# Tuning a nanobody against profilin, swap by swap

The target was profilin, a small actin-binding protein. The site covered parts of its N-terminal and C-terminal helices and the loops beside them.

Target sequence: MAGWNAYIDNLMADGTCQDAAIVGYKDSPSVWAAVPGKTFVKSRPAEVAVLVGKDRSSFFVNGLTLGGQKCSVIRDSLLLDGEYTMDLRTKSTGGAPTFNLTVTMTAKTLVLLMGKEGVHGGLINKKCYEMASHLRRSQY

Starting nanobody (VHH, 116 residues): QLQLVESGGGLVQAGGSLRLSCTASGSTRSSGWFRQGPGKEREFVAYIFVSDGSTYYADSVKGRFTISRDNAKNTLYLQMNSLKSEDTAVYYCAAQDLRDILSNVWGKGTRVTVSS

Here is the predicted structure of the unmutated complex.
Amino acid sequence: MAGWNAYIDNLMADGTCQDAAIVGYKDSPSVWAAVPGKTFVKSRPAEVAVLVGKDRSSFFVNGLTLGGQKCSVIRDSLLLDGEYTMDLRTKSTGGAPTFNLTVTMTAKTLVLLMGKEGVHGGLINKKCYEMASHLRRSQY
Amino acid sequence: QLQLVESGGGLVQAGGSLRLSCTASGSTRSSGWFRQGPGKEREFVAYIFVSDGSTYYADSVKGRFTISRDNAKNTLYLQMNSLKSEDTAVYYCAAQDLRDILSNVWGKGTRVTVSS
């Protein structure tokens, strides 16, 4: 999706984030655009199904994965009208840094955004939320 | 095209204060301050959203720096208090044009030097 890369470029442009993707979640889930060579580009249909699924409790206990990256779920309002956001943090082994990330849902897509080390989750949430709001106003 | 001009940089002693300004040629959707110290990558400092006025800070500046905005003047501010030698950097403002979510515009930067 050549046009969708512009949204990825914009999300990445200020240097607060390390990864971004736009993923279609309806019918046959697929990555519409993503930062190449990073985590979200590797997102699988089964992982997307967990994000948008009706079971909103198991992932608080077991976590989930995105592009194979294990994540803890911090807050889930993904299916809540007027919010449509889910906040997560990557899991780490061996003392490696963890990163905050947000998933937002629009009419047709999920917007995934991961911050760099030390970037506050609230900033990542707000950036992701504002992009998703724009897409929703544009019927996506 | 949206343009950004920073001002207010200079030399200041540790413990001192400095106020940076960034004047935009038009309305912005969101904007923030970033900095690049010697030999370092550019890093996030502070961010403000027009939609609800919410603000966010890097851990290293929290409690010492305050971001604010004057909508009538299209001007973004960074009040820097209790300055440390580690705050020495070129400070850049960045913003999105209100009419174009795909925009991302940077100023040329203003140098801040904190002497010990």

All structures and outcomes here were computed rather than measured, so real binding may differ. Numbering runs sequentially along each chain and follows no antibody scheme. Every swap was in the binder, and "the parent" means the best design at that point.

## The flanks, near target E130 and A13

The predicted binding verdict on S51K was far worse than the start. Binder S51 had only grazed target E130, and with lysine the complex could not be placed reliably. A salt bridge might look plausible, but the long, charged chain may have been crowded, or repelled by nearby target lysines.

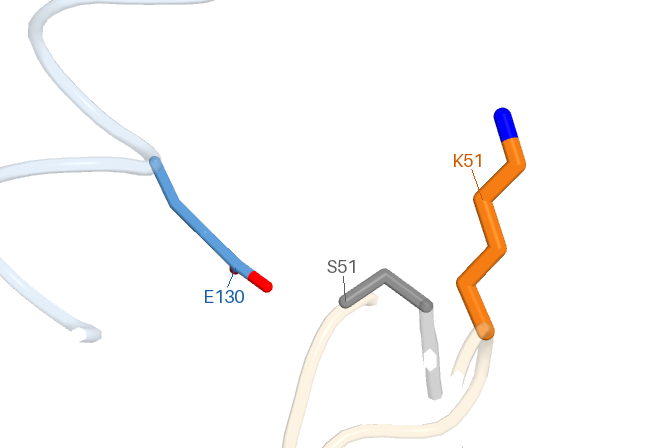
S51K near target E130, with the variant laid onto the parent's pose (old side chain gray, new one orange, target residues blue). In every panel, a dashed line is a polar contact in that particular model; the discussion ignores those that don't recur across predictions.

For the binder carrying N104S, predicted association was disfavored relative to the parent. The asparagine had rested against target A13, while the variant had no dependable pose. Serine was perhaps too short to cover that small, nonpolar patch.

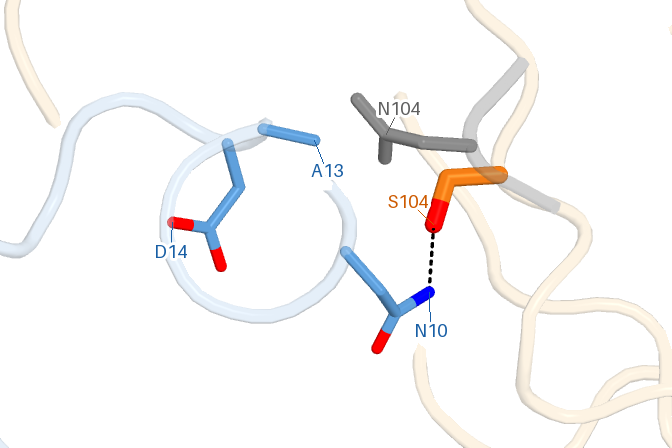
N104S with target N10, A13 and D14.

## The two helical faces and nearby binder loops

Under F49M, modelled binding was much worse. The binder's ring had lain across target L123, K126, K127 and E130, and methionine gave no convincing complex. Lysine and glutamate have nonpolar stems, which probably suited a broad, rigid ring better than a flexible chain.

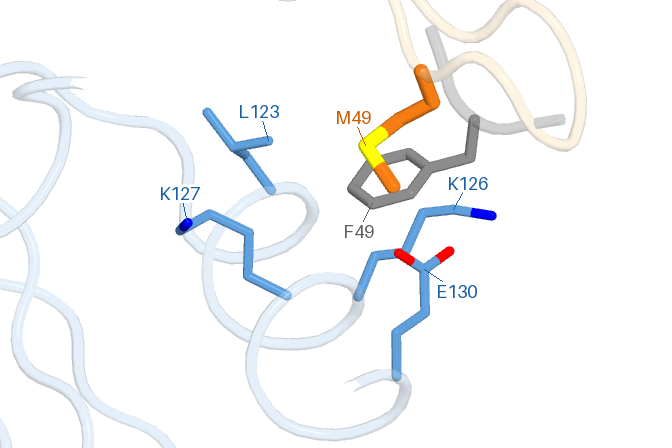
F49M with target L123, K126, K127 and E130.

The complex bearing N104Y was predicted to be tighter, and this variant became the parent. Tyrosine kept the contact with target A13 and extended to D14. Elsewhere, binder F34 lost its packing against target T16, and binder L102 and S103 lost backbone hydrogen bonds to target N10. The ring's wider coverage apparently outweighed those losses, consistent with the setback from the smaller serine.

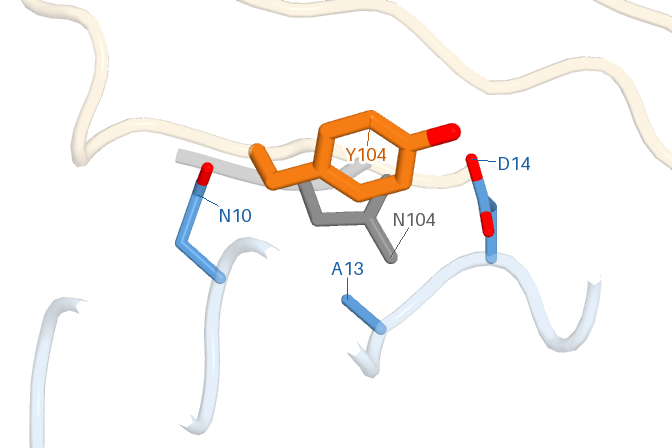
N104Y with target N10, A13 and D14.

Against this parent, T28A lost heavily on predicted binding. Binder T28 had made no consistent target contact, yet the variant had no reliable pose. The contacts did not explain this.

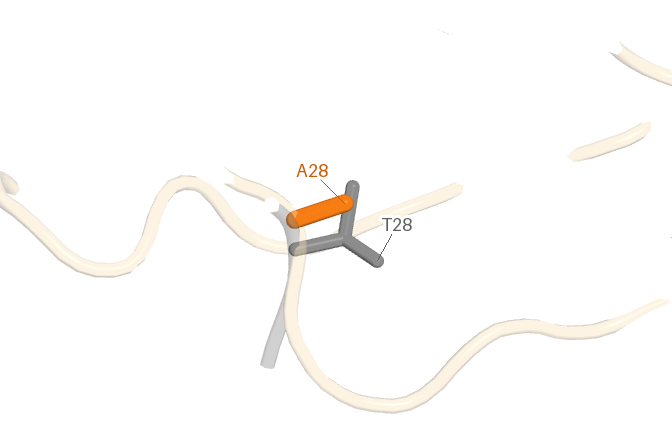
T28A, with no target residue near enough to draw.

For F49W, the computed verdict was weaker binding. Tryptophan still met target K126, K127 and E130 but gave up L123. Taken with the methionine result, this suggested that the patch rewarded phenylalanine's particular shape, including its reach to the leucine.

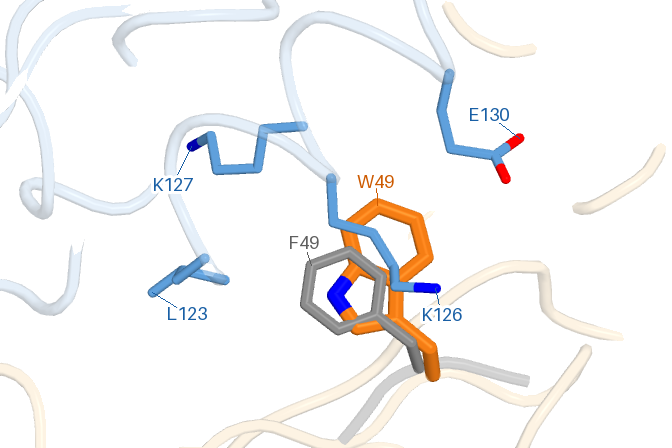
F49W with target L123, K126, K127 and E130.

With S103K, predicted association was favored over the parent, and the swap was kept. Serine and lysine both merely brushed target N10, so no new contact accounted for the gain. A longer-range charge effect was one possibility.

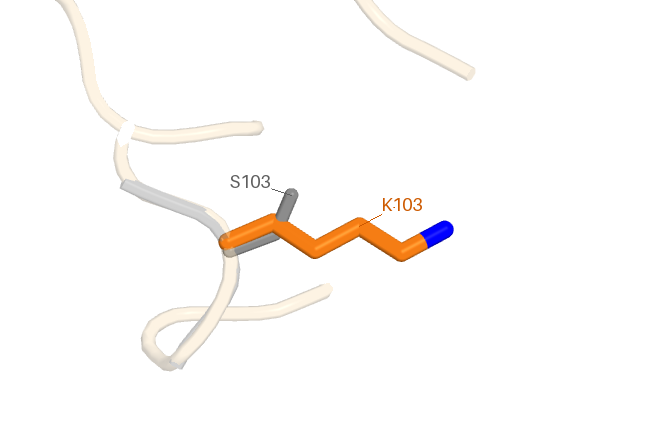
S103K, with no target residue close enough to show.

Under S31A+V50F, modelled binding was better, and both swaps were carried forward. Neither position touched the target consistently, before or after. They may have helped shape the binder's own loops, but neither could be credited separately.

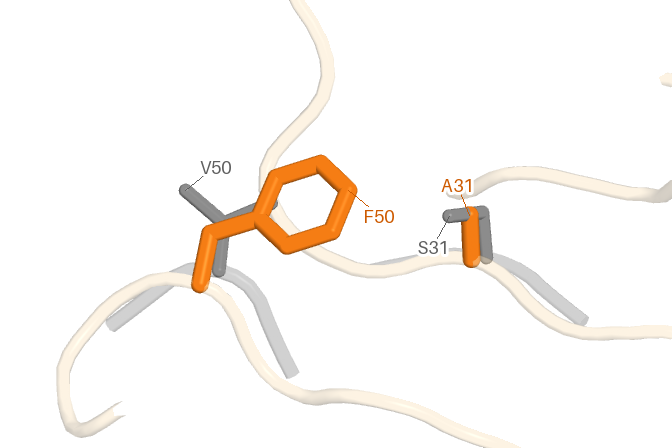
S31A+V50F, with no target residue within drawing range.

## Polar contacts around target E130, R137, K126 and N10

The complex bearing S30A was expected to be looser than the parent's. Alanine lost the serine's glancing contact with target E130, while binder R29 gained a salt bridge and S51 a hydrogen bond to that glutamate. Those gains left the decline unexplained, although exposed polar pairs often repay little of the cost of shedding water.

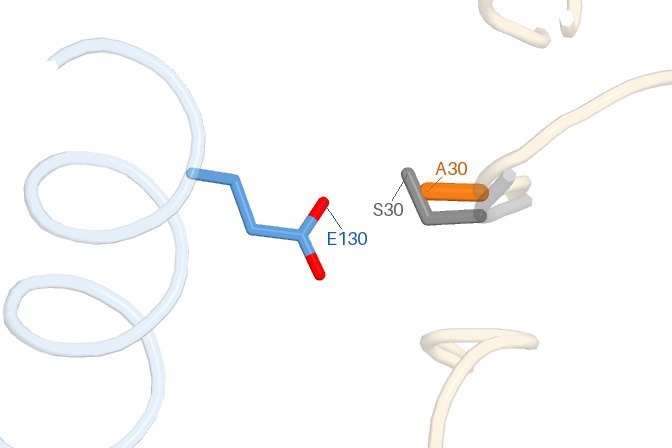
S30A beside target E130.

Against the parent, R29Y+Q96I lost by a wide margin on computed binding. Binder R29 had sat near the like-charged target R137, and binder Q96 had hydrogen-bonded to target N10. The variant could not be placed with confidence. Isoleucine's side chain cannot form that bond, making it a reasonable suspect, but the bulky tyrosine could also have contributed.

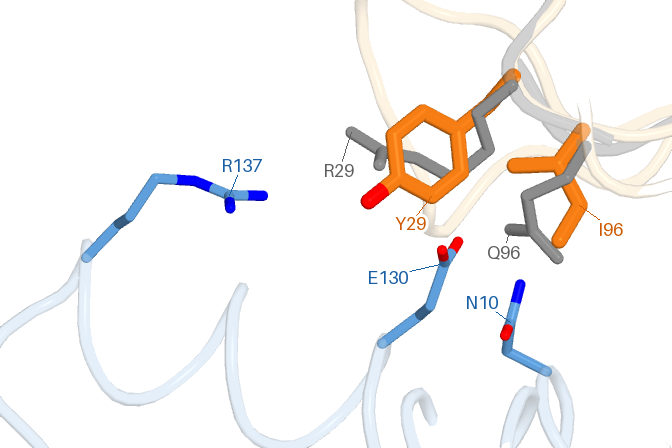
R29Y+Q96I with target N10, E130 and R137.

The predicted verdict on R29S was improved binding, and it joined the parent. Serine lightly touched target E130 and no longer held a positive charge beside target R137. Relief of that repulsion was the simplest reading.

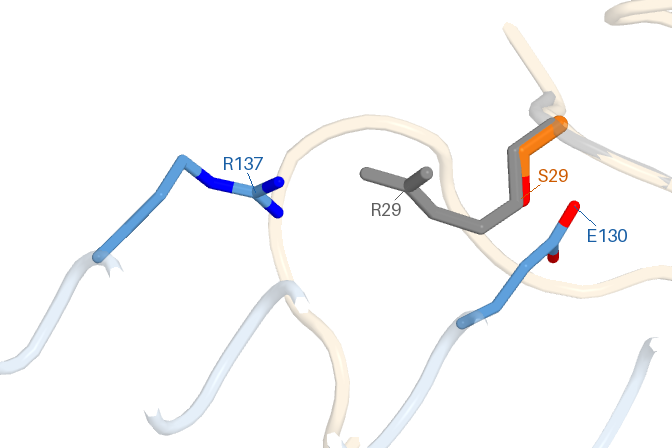
R29S with target E130 and R137.

For the binder carrying S51T, modelled association was on par with the parent, which stayed unchanged. Serine had skimmed target K126 and E130, and threonine skimmed only E130. A small hydroxyl side chain seemed acceptable where lysine had not been.

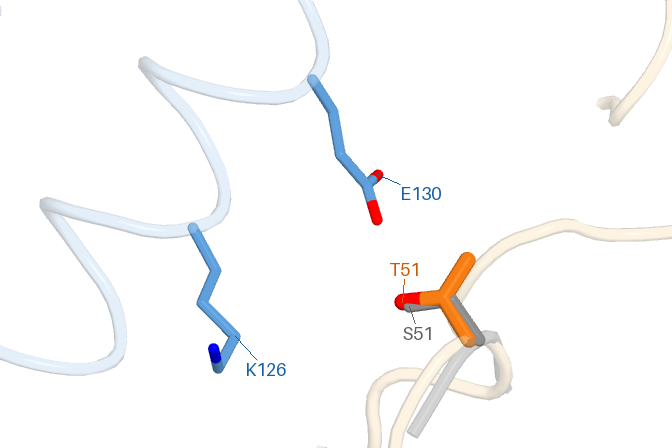
S51T with target K126 and E130.

Under D52Q, predicted binding was far worse. The aspartate's salt bridge to target K126 became a hydrogen bond from neutral glutamine. Across the interface, binder Q96 lost its bond to target N10, and binder I101 came away from target Y7. The charge pair may therefore have helped seat the whole nanobody.

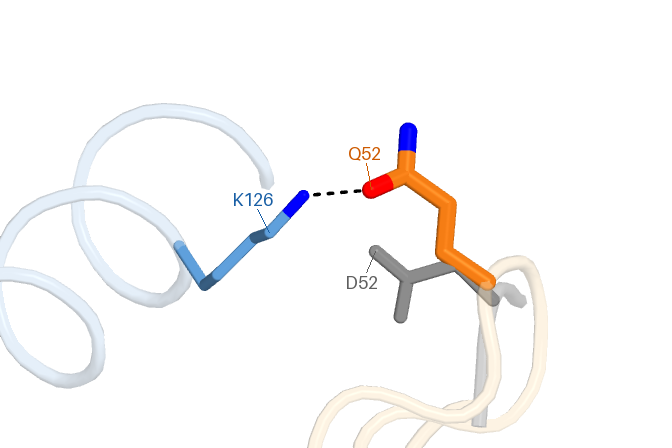
D52Q beside target K126.

The complex bearing T28A+S51T was predicted to be tighter, and both swaps were kept. Binder position 28 still had no regular target contact, and T51 again grazed only target E130. Elsewhere, binder S54 now packed against target K126, and binder Y104 gained a hydrogen bond to target D14.

S51T alone had tied on this same parent, while T28A alone had done badly on an earlier one. The alanine's effect thus seemed to depend on its surroundings, whether T51 or the swaps adopted in between.

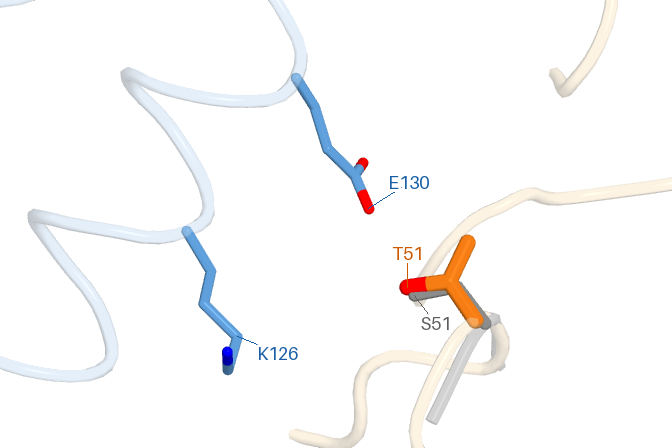
S51T from the T28A+S51T variant, with target K126 and E130.

## The binder's CDR3 loop along target N10

Against the parent, K103L lost on predicted binding. Both side chains made only slight contact with target N10, but neighboring binder Y104 lost its hydrogen bond to target D14. Leucine may have been a poor fit for a probably exposed position, disturbing the loop.

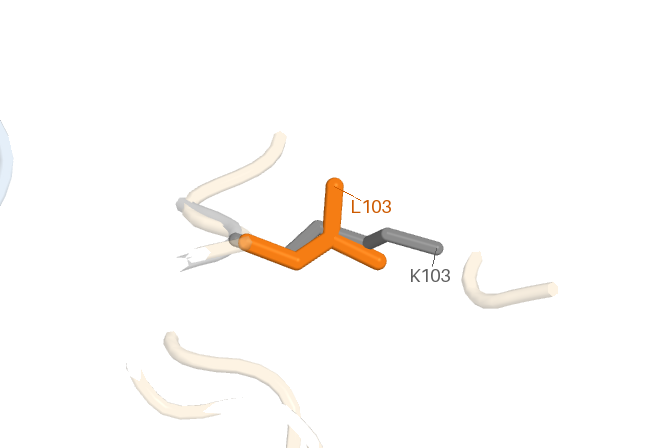
K103L, with no target residue near enough to draw.

For Q96T+I101T, the computed verdict was much weaker binding. Binder Q96 had hydrogen-bonded to target N10, while I101 had packed against target Y7, M131 and H134 and made a backbone hydrogen bond to N10. Neither threonine held a lasting contact. The pose shifted, separating binder F34 from target T16 and binder S54 from target K126. The shorter side chains probably failed to reach their partners, though the blame could not be divided between them.

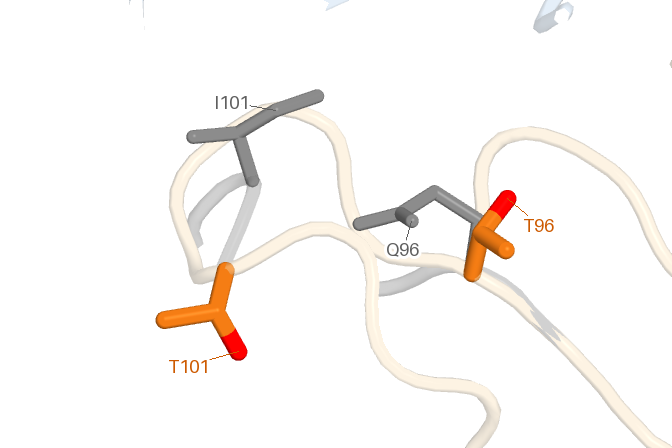
Q96T+I101T, with the parent laid onto the new pose and no target residue close enough to draw.

## The interface as a whole

The best design overall was the T28A+S51T variant, which carried T28A+R29S+S31A+V50F+S51T+S103K+N104Y relative to the start. Its predicted binding was far better than the starting nanobody's, and its interface was modelled with confidence.

Final sequence: QLQLVESGGGLVQAGGSLRLSCTASGSASSAGWFRQGPGKEREFVAYIFFTDGSTYYADSVKGRFTISRDNAKNTLYLQMNSLKSEDTAVYYCAAQDLRDILKYVWGKGTRVTVSS

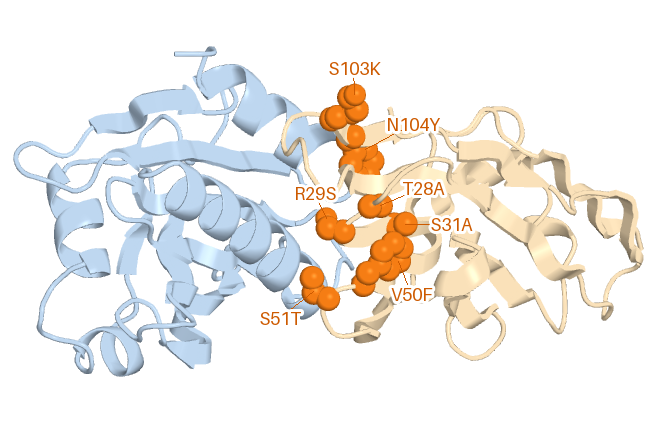
The whole final complex, with the target pale blue, the binder pale orange and side chains that differ from the start as orange spheres.

On the target's C-terminal helix, the predictions favored phenylalanine at binder position 49, spanning target L123, K126, K127 and E130, and a negative charge at binder 52 to pair with target K126. Binder Y47 and Y56 added aromatic packing there, while binder F34, F44 and W106 covered the target's D14 and T16 loop. None of those five was varied.

Along the N-terminal helix, they favored tyrosine at binder 104, covering target A13 and hydrogen-bonding to D14. They also favored retaining the binder's polar Q96, facing target N10, together with hydrophobic I101, which bridged both helices. At the binder's edges, the preferences were serine at 29 and 30, serine or threonine at 51, and lysine at 103. Binder A28, A31 and F50 appeared in gains only as parts of paired swaps and may not transfer to other designs.

The predictions argued against a positive charge near target R137 and, in the binder, against lysine at 51, methionine or tryptophan at 49, leucine at 103, neutralizing D52, shrinking 104, or shortening 96 and 101 together.